# Design review: a nanobody against a bacterial GP-PDE domain-containing protein

The starting design was a 124-residue nanobody that sat against a bacterial GP-PDE domain-containing protein using all three CDRs. The structures and effects described here are a model's predictions and have not been verified by experiment.

Target sequence: MLPSGRFPVMVVAHRGFSGSAPENTMIAFKKGMEAGSDMIELDVRLSKDGEVAVIHDESLERTTSGKGRVIDLTLDELKKLDAGSKFHSSFSGERIPALREVLQLTYGQILVNIELKKGDYGRWTIFDLADRALREVEKVGMVDRVLFSSFDPSVLERLVKVNARIPVAYLYNKPWNFPREVTEGRPFLTLNCRKTVLTRENISRAHQEGIRIGVYTLNTEEEMERFIDLKVDAIITDYPDRLIKILKKKY

Starting design: EVQLVESGGGLVQPGGSLRLSCAASGFSLSSYYIIGWVRRAPGKGEELVARILVLIGYTSYADSVKGRFTISADISKNTAYLQMNSLRVEDTAVYYCARFEAMFFLWDAYVDYWGQGTLVTVSS

Here is the predicted structure of the unmutated complex.
Amino acid sequence: MLPSGRFPVMVVAHRGFSGSAPENTMIAFKKGMEAGSDMIELDVRLSKDGEVAVIHDESLERTTSGKGRVIDLTLDELKKLDAGSKFHSSFSGERIPALREVLQLTYGQILVNIELKKGDYGRWTIFDLADRALREVEKVGMVDRVLFSSFDPSVLERLVKVNARIPVAYLYNKPWNFPREVTEGRPFLTLNCRKTVLTRENISRAHQEGIRIGVYTLNTEEEMERFIDLKVDAIITDYPDRLIKILKKKY
Amino acid sequence: EVQLVESGGGLVQPGGSLRLSCAASGFSLSSYYIIGWVRRAPGKGEELVARILVLIGYTSYADSVKGRFTISADISKNTAYLQMNSLRVEDTAVYYCARFEAMFFLWDAYVDYWGQGTLVTVSS
């Protein structure tokens, strides 16, 4: 099931249902789908052997039993780590997923926003990450169900140049008044902006040019209601259930 | 207000050519909006013919017209064009200029403004 167009605002589960389950794990993604999200968002990095792992930080300590950097371990080594216990002991045994596993889980079920993280990839580059992530998407047959996001505009430009049908969202966290300050003529139809830099005025200006606005990260009902009233196109949240409840009441 | 005004339709013989024009007002073709053409033949549904997003040079075409039709734009005139070559009887339709709104995916884009339509008739 692919829920879309149900509300005027897209519900995006940030790293899965990360308010209720360990971020960027298979269980968080399952719960995000069960909550009725339109899209899950996840973060990807490269392992030592160039495989695409689903994890936010460059280092392992905050969310896993491991120490050190993601780039220093092979995918097999990463998958031995516990990625659930630091959230809560009831999630002991959750693992760092490979991107392939999440794509297989979500196929035919939900849209996926894949964030390409900036960072030190050793002999690899963020372009290698993008190329390998796209290859995994193509192997599963999900090109029509994925969006790529990044703070690095060059990797997004590369993806659009490879295939102009690939949707991208430019992540942005600096103040701006006019959308062309952000896009600079680049082919970014969607801007995902930190909540602190969005106003009624700059959202309206973006819409006048055909640019869609997502906002991250909204976790309280007050913030969600405020940004629904500001007419953002998507809300990225750790709590998709809260957002869906608000939207059902309004619509 | 957004308006789309088509011109250039008419009667042409098979194998001939026509160029359709769509003058846009109320928004710029140098924006992030997509503009294009949808056709409706008698007894048939709507067929997306061609689309352009000028800012990034993105174009797309229906399989039925690839290699024969070309979409383009003149930003200084805020006008989009559909050059139709090697016309066939099957191309007979009312051709509508359209502006497309997309959420995240270009293929999920839907029409938010329609032109009035211009009739193209291809017959001997």

Residues are numbered sequentially along each chain, without an antibody numbering scheme. CDR1 lay along the target's E209, G210 and I211, while CDR2 touched its A164, P187 and L189. In CDR3, F104 and F105 covered largely hydrophobic strand residues, and E101 and A102 engaged target R212.

## 1. E101->R

The CDR3 charge reversal E101->R was predicted to be beneficial relative to the starting design and was carried forward. Glutamate had formed a salt bridge with target R212. Arginine paired instead with target D233, hydrogen-bonded to H207, and rested against H207 and R212. The new interactions apparently outweighed the cost of bringing two positive charges together.

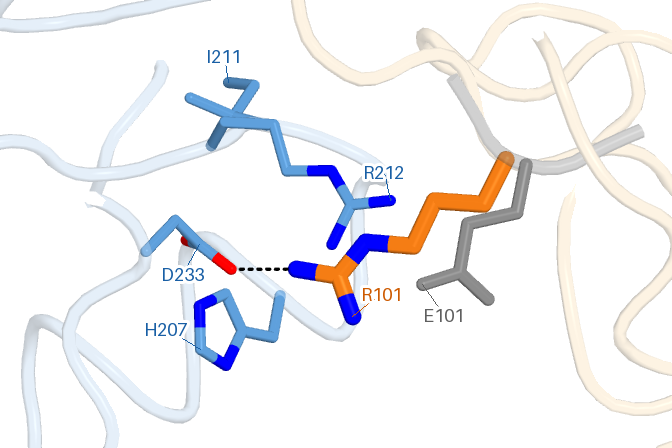
E101->R beside target H207, R212 and D233, with the old side chain in gray, the new one in orange and target residues in blue. Here and below, any dashes link polar atoms that lie close in one sampled model; a bond that most other predictions lack is treated as absent in the text.

## 2. Y32->G

With Y32->G in CDR1, the design outperformed the best design so far by a wide margin in silico and took its place. Tyrosine had spread over the target's P187–L189 and E209–I211 segments, hydrogen-bonding to T183 and the R186 backbone. Glycine kept only the backbone-to-backbone hydrogen bond with target E209. Lost contacts do not explain a gain, but removing the ring may have relieved crowding or loop strain.

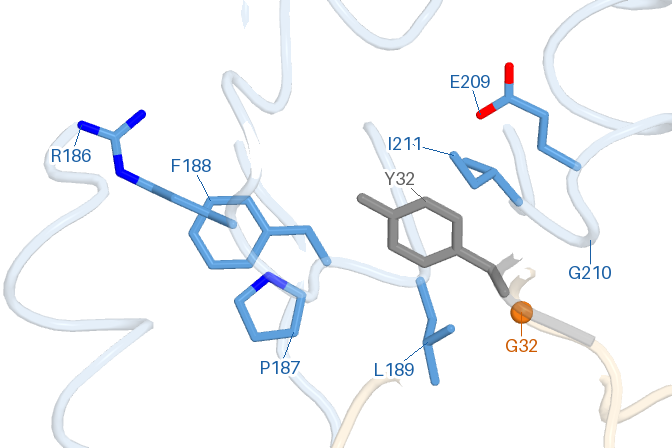
Y32->G with target residues R186–L189 and E209–I211.

## 3. G32->T

G32->T was predicted to be strongly deleterious, so glycine stayed. Threonine preserved the backbone bond to target E209, touched L189 and G210, and added hydrogen bonds to the E209–I211 backbone. Despite these additions, a beta-branched residue may have been a poor fit for the conformation of CDR1.

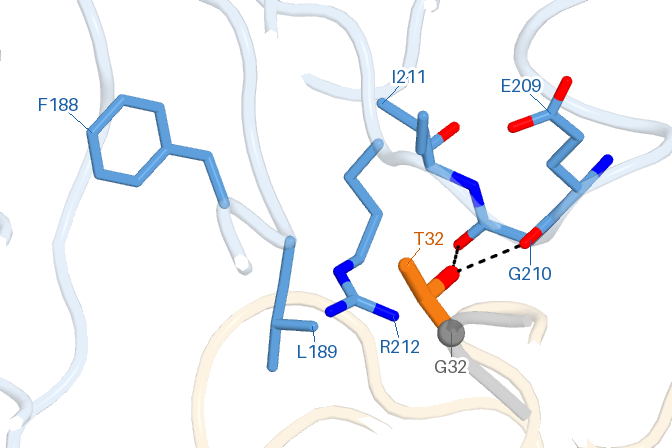
G32->T near target L189, E209, G210 and I211.

## 4. F104->H

In CDR3, F104->H heavily underperformed the best design so far in silico and was dropped. Phenylalanine had contacted target M10, L147, T190, R212, D233 and A234, of which histidine retained only M10. The smaller, more polar ring probably covered this partly hydrophobic surface less well.

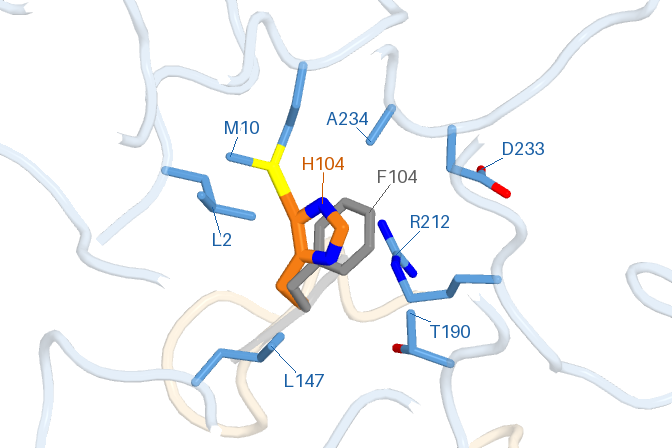
F104->H among target M10, L147, T190, R212, D233 and A234.

## 5. F105->R

The neighbouring substitution F105->R was predicted to be deleterious and was not kept. The ring had lain on a patch including target M39, L111, V146 and P167. Arginine left these residues to contact target D144 and hydrogen-bond to its backbone, close to the positive R145. Lost hydrophobic burial and charge repulsion were both plausible costs.

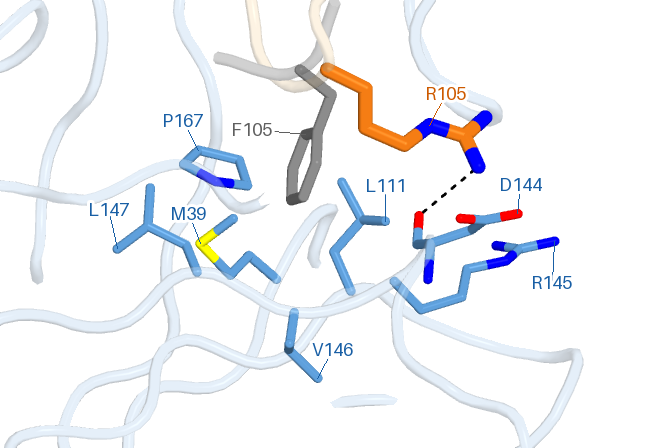
F105->R with target M39, L111, D144, R145, V146 and P167.

## 6. G32->L

The design carrying G32->L in CDR1 underperformed in silico, leaving glycine in place. Leucine maintained the backbone bond to target E209 and added contacts with P187, L189, G210 and I211. Meanwhile, binder I56 lost contact with target V160, A164 and L189, suggesting that bulk here disturbed the seating of CDR2.

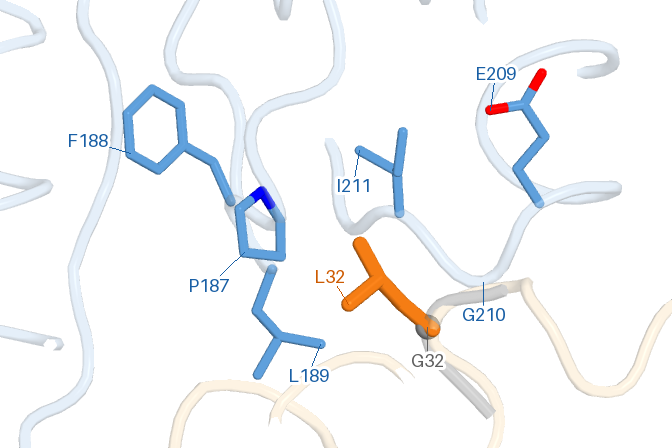
G32->L beside target P187–L189 and E209–I211.

## 7. Y33->N

A deleterious effect was predicted for Y33->N in CDR1, and tyrosine was retained. It had rested on target E209 and G210 while hydrogen-bonding to the H207 backbone. Asparagine bonded to the backbone of target Q208 instead and lost the packing, probably because its short amide could not cover the end of this helix.

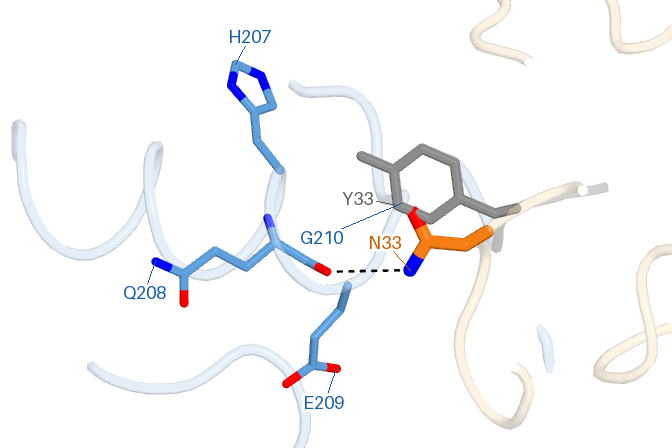
Y33->N at target H207, Q208, E209 and G210.

## 8. L106->H

L106->H in CDR3 fell far below the best design so far in silico and was discarded. Leucine had leaned on target R165, whereas histidine found no consistent partner. Binder M103 also lost its backbone hydrogen bond to target R212, and binder W107 lost contact with target R145. Leucine may therefore have helped to position the whole loop.

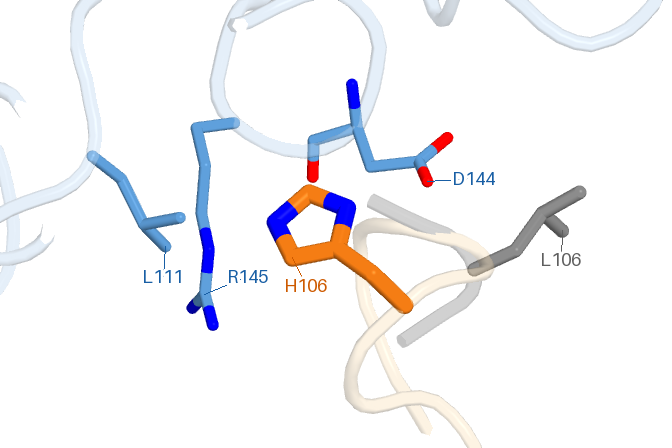
L106->H near target L111, D144 and R145, with the old binder superimposed on the new pose.

## 9. M103->D

The CDR3 substitution M103->D was predicted to be deleterious and was set aside. Methionine had hydrogen-bonded to target R212 through its backbone. Aspartate lost that bond, instead touching target P3 and hydrogen-bonding to S4. These contacts near the target's N-terminus seemed an inadequate replacement.

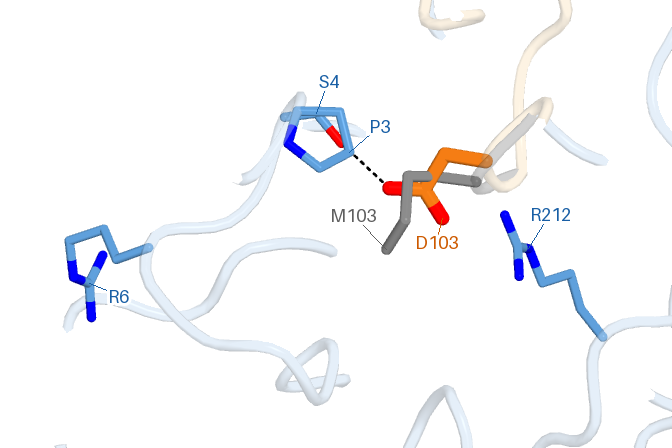
M103->D with target P3, S4, R6 and R212.

## 10. L53->I

In CDR2, L53->I was predicted to be neutral, and the best design so far remained unchanged. Leucine had touched target L189, while isoleucine made no persistent contact with the target. That contact appeared dispensable, at least with a similarly sized hydrophobic residue in place.

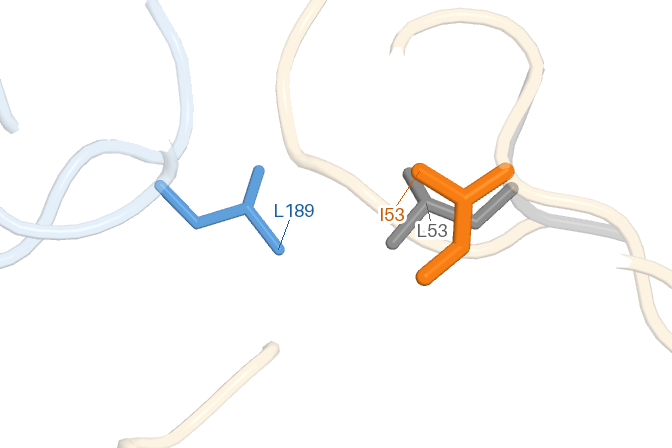
L53->I beside target L189.

## 11. A102->E

Introducing A102->E into CDR3 gave a design that underperformed in silico, so alanine stayed. Glutamate lay against target R212 and formed a salt bridge with it, but the backbones of binder residues 102 and 103 both lost their hydrogen bonds to that arginine. The charge pair was apparently worth less than the bonds it displaced.

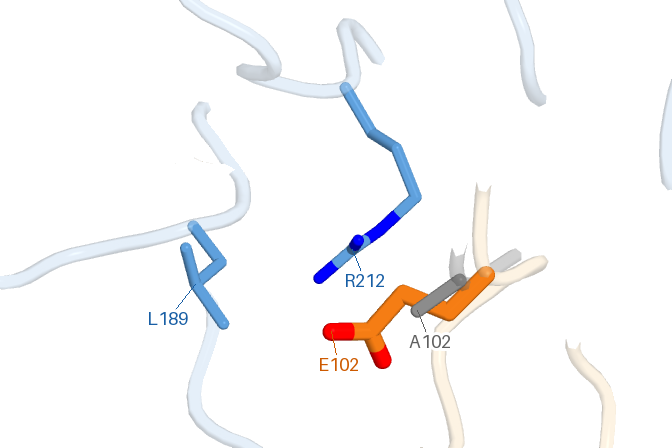
A102->E near target L189 and R212.

## 12. G32->R

G32->R in CDR1 was predicted to be deleterious and was not adopted. Arginine kept the backbone bond to target E209, added a salt bridge to it, and hydrogen-bonded to the R186 and F188 backbones. As with leucine, binder I56 lost target V160, A164 and L189. Every side chain tried here made more contacts than glycine yet fared worse, consistent with a need for space or backbone freedom.

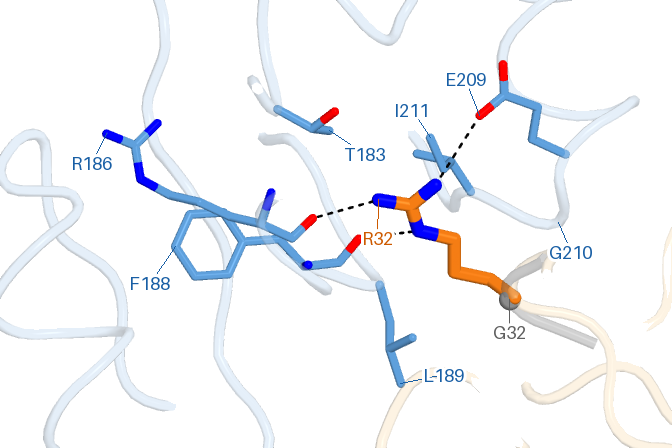
G32->R among target R186, F188, L189 and E209–I211.

## 13. M103->G

M103->G in CDR3 outperformed the best design so far in silico and was carried forward. The backbone hydrogen bond to target R212 was present before and after, so the contacts did not explain the gain. Glycine may have let the loop settle more easily while preserving the bond that aspartate had lost.

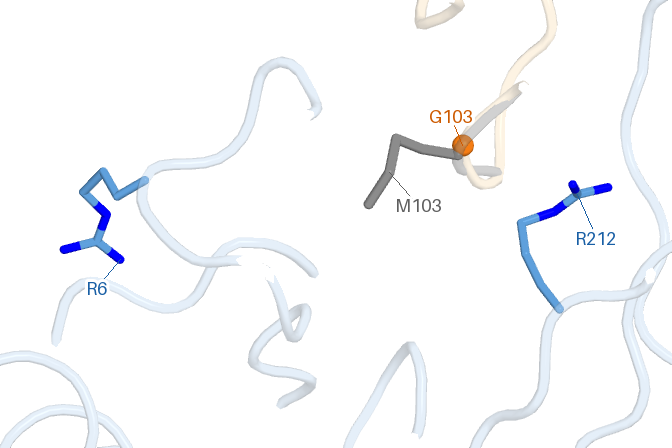
M103->G with target R6 and R212.

## 14. L53->R

The prediction for L53->R in CDR2 was strongly deleterious, and leucine was kept. Leucine had contacted target L189, but the arginine design could not be placed reliably on the target, leaving its contacts unknown. A long, charged side chain may have been hard to accommodate where leucine and isoleucine were tolerated.

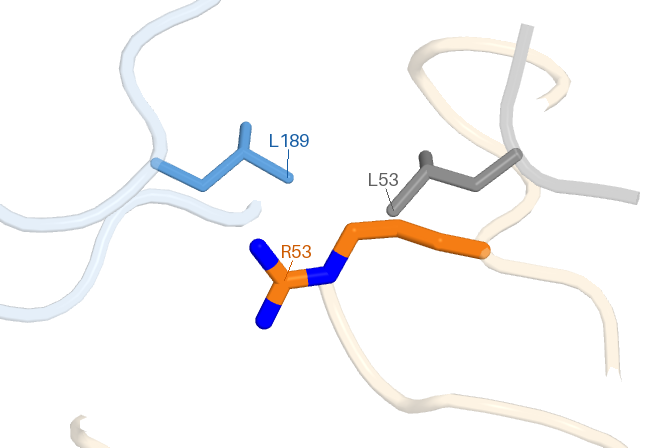
L53->R shown with target L189.

## The best design and what the target favors

The best design overall combined E101->R, Y32->G and M103->G. It far outperformed the starting design in silico, and its interface was predicted with confidence.

Final design: EVQLVESGGGLVQPGGSLRLSCAASGFSLSSGYIIGWVRRAPGKGEELVARILVLIGYTSYADSVKGRFTISADISKNTAYLQMNSLRVEDTAVYYCARFRAGFFLWDAYVDYWGQGTLVTVSS

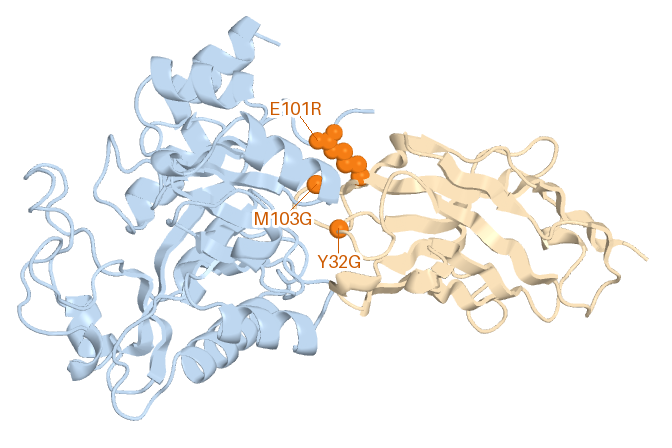
The final complex, with the target in pale blue, the binder in pale orange and the substituted positions as orange spheres.

The predictions favored an interface carried by hydrophobic aromatic rings and backbone hydrogen bonds. Binder F104 covered the target surface around M10, L147 and A234, binder F105 covered that around M39, L111 and P167, and binder Y33 lay over target E209 and G210. More polar replacements underperformed at all three positions.

Small residues were preferred where the binder's backbone made the bond: glycine at 32 against target E209, and alanine at 102 and glycine at 103 against target R212. Binder position 101 favored arginine over glutamate, and 106 favored leucine over histidine, although neither made a steady contact in the final model. Position 53 accepted leucine or isoleucine.

The predictions argued against side chains at binder position 32, acidic residues at 102 or 103, and arginine at 53 or 105. Added hydrogen bonds and salt bridges were an unreliable guide, especially when they displaced existing packing or the backbone bonds to target R212.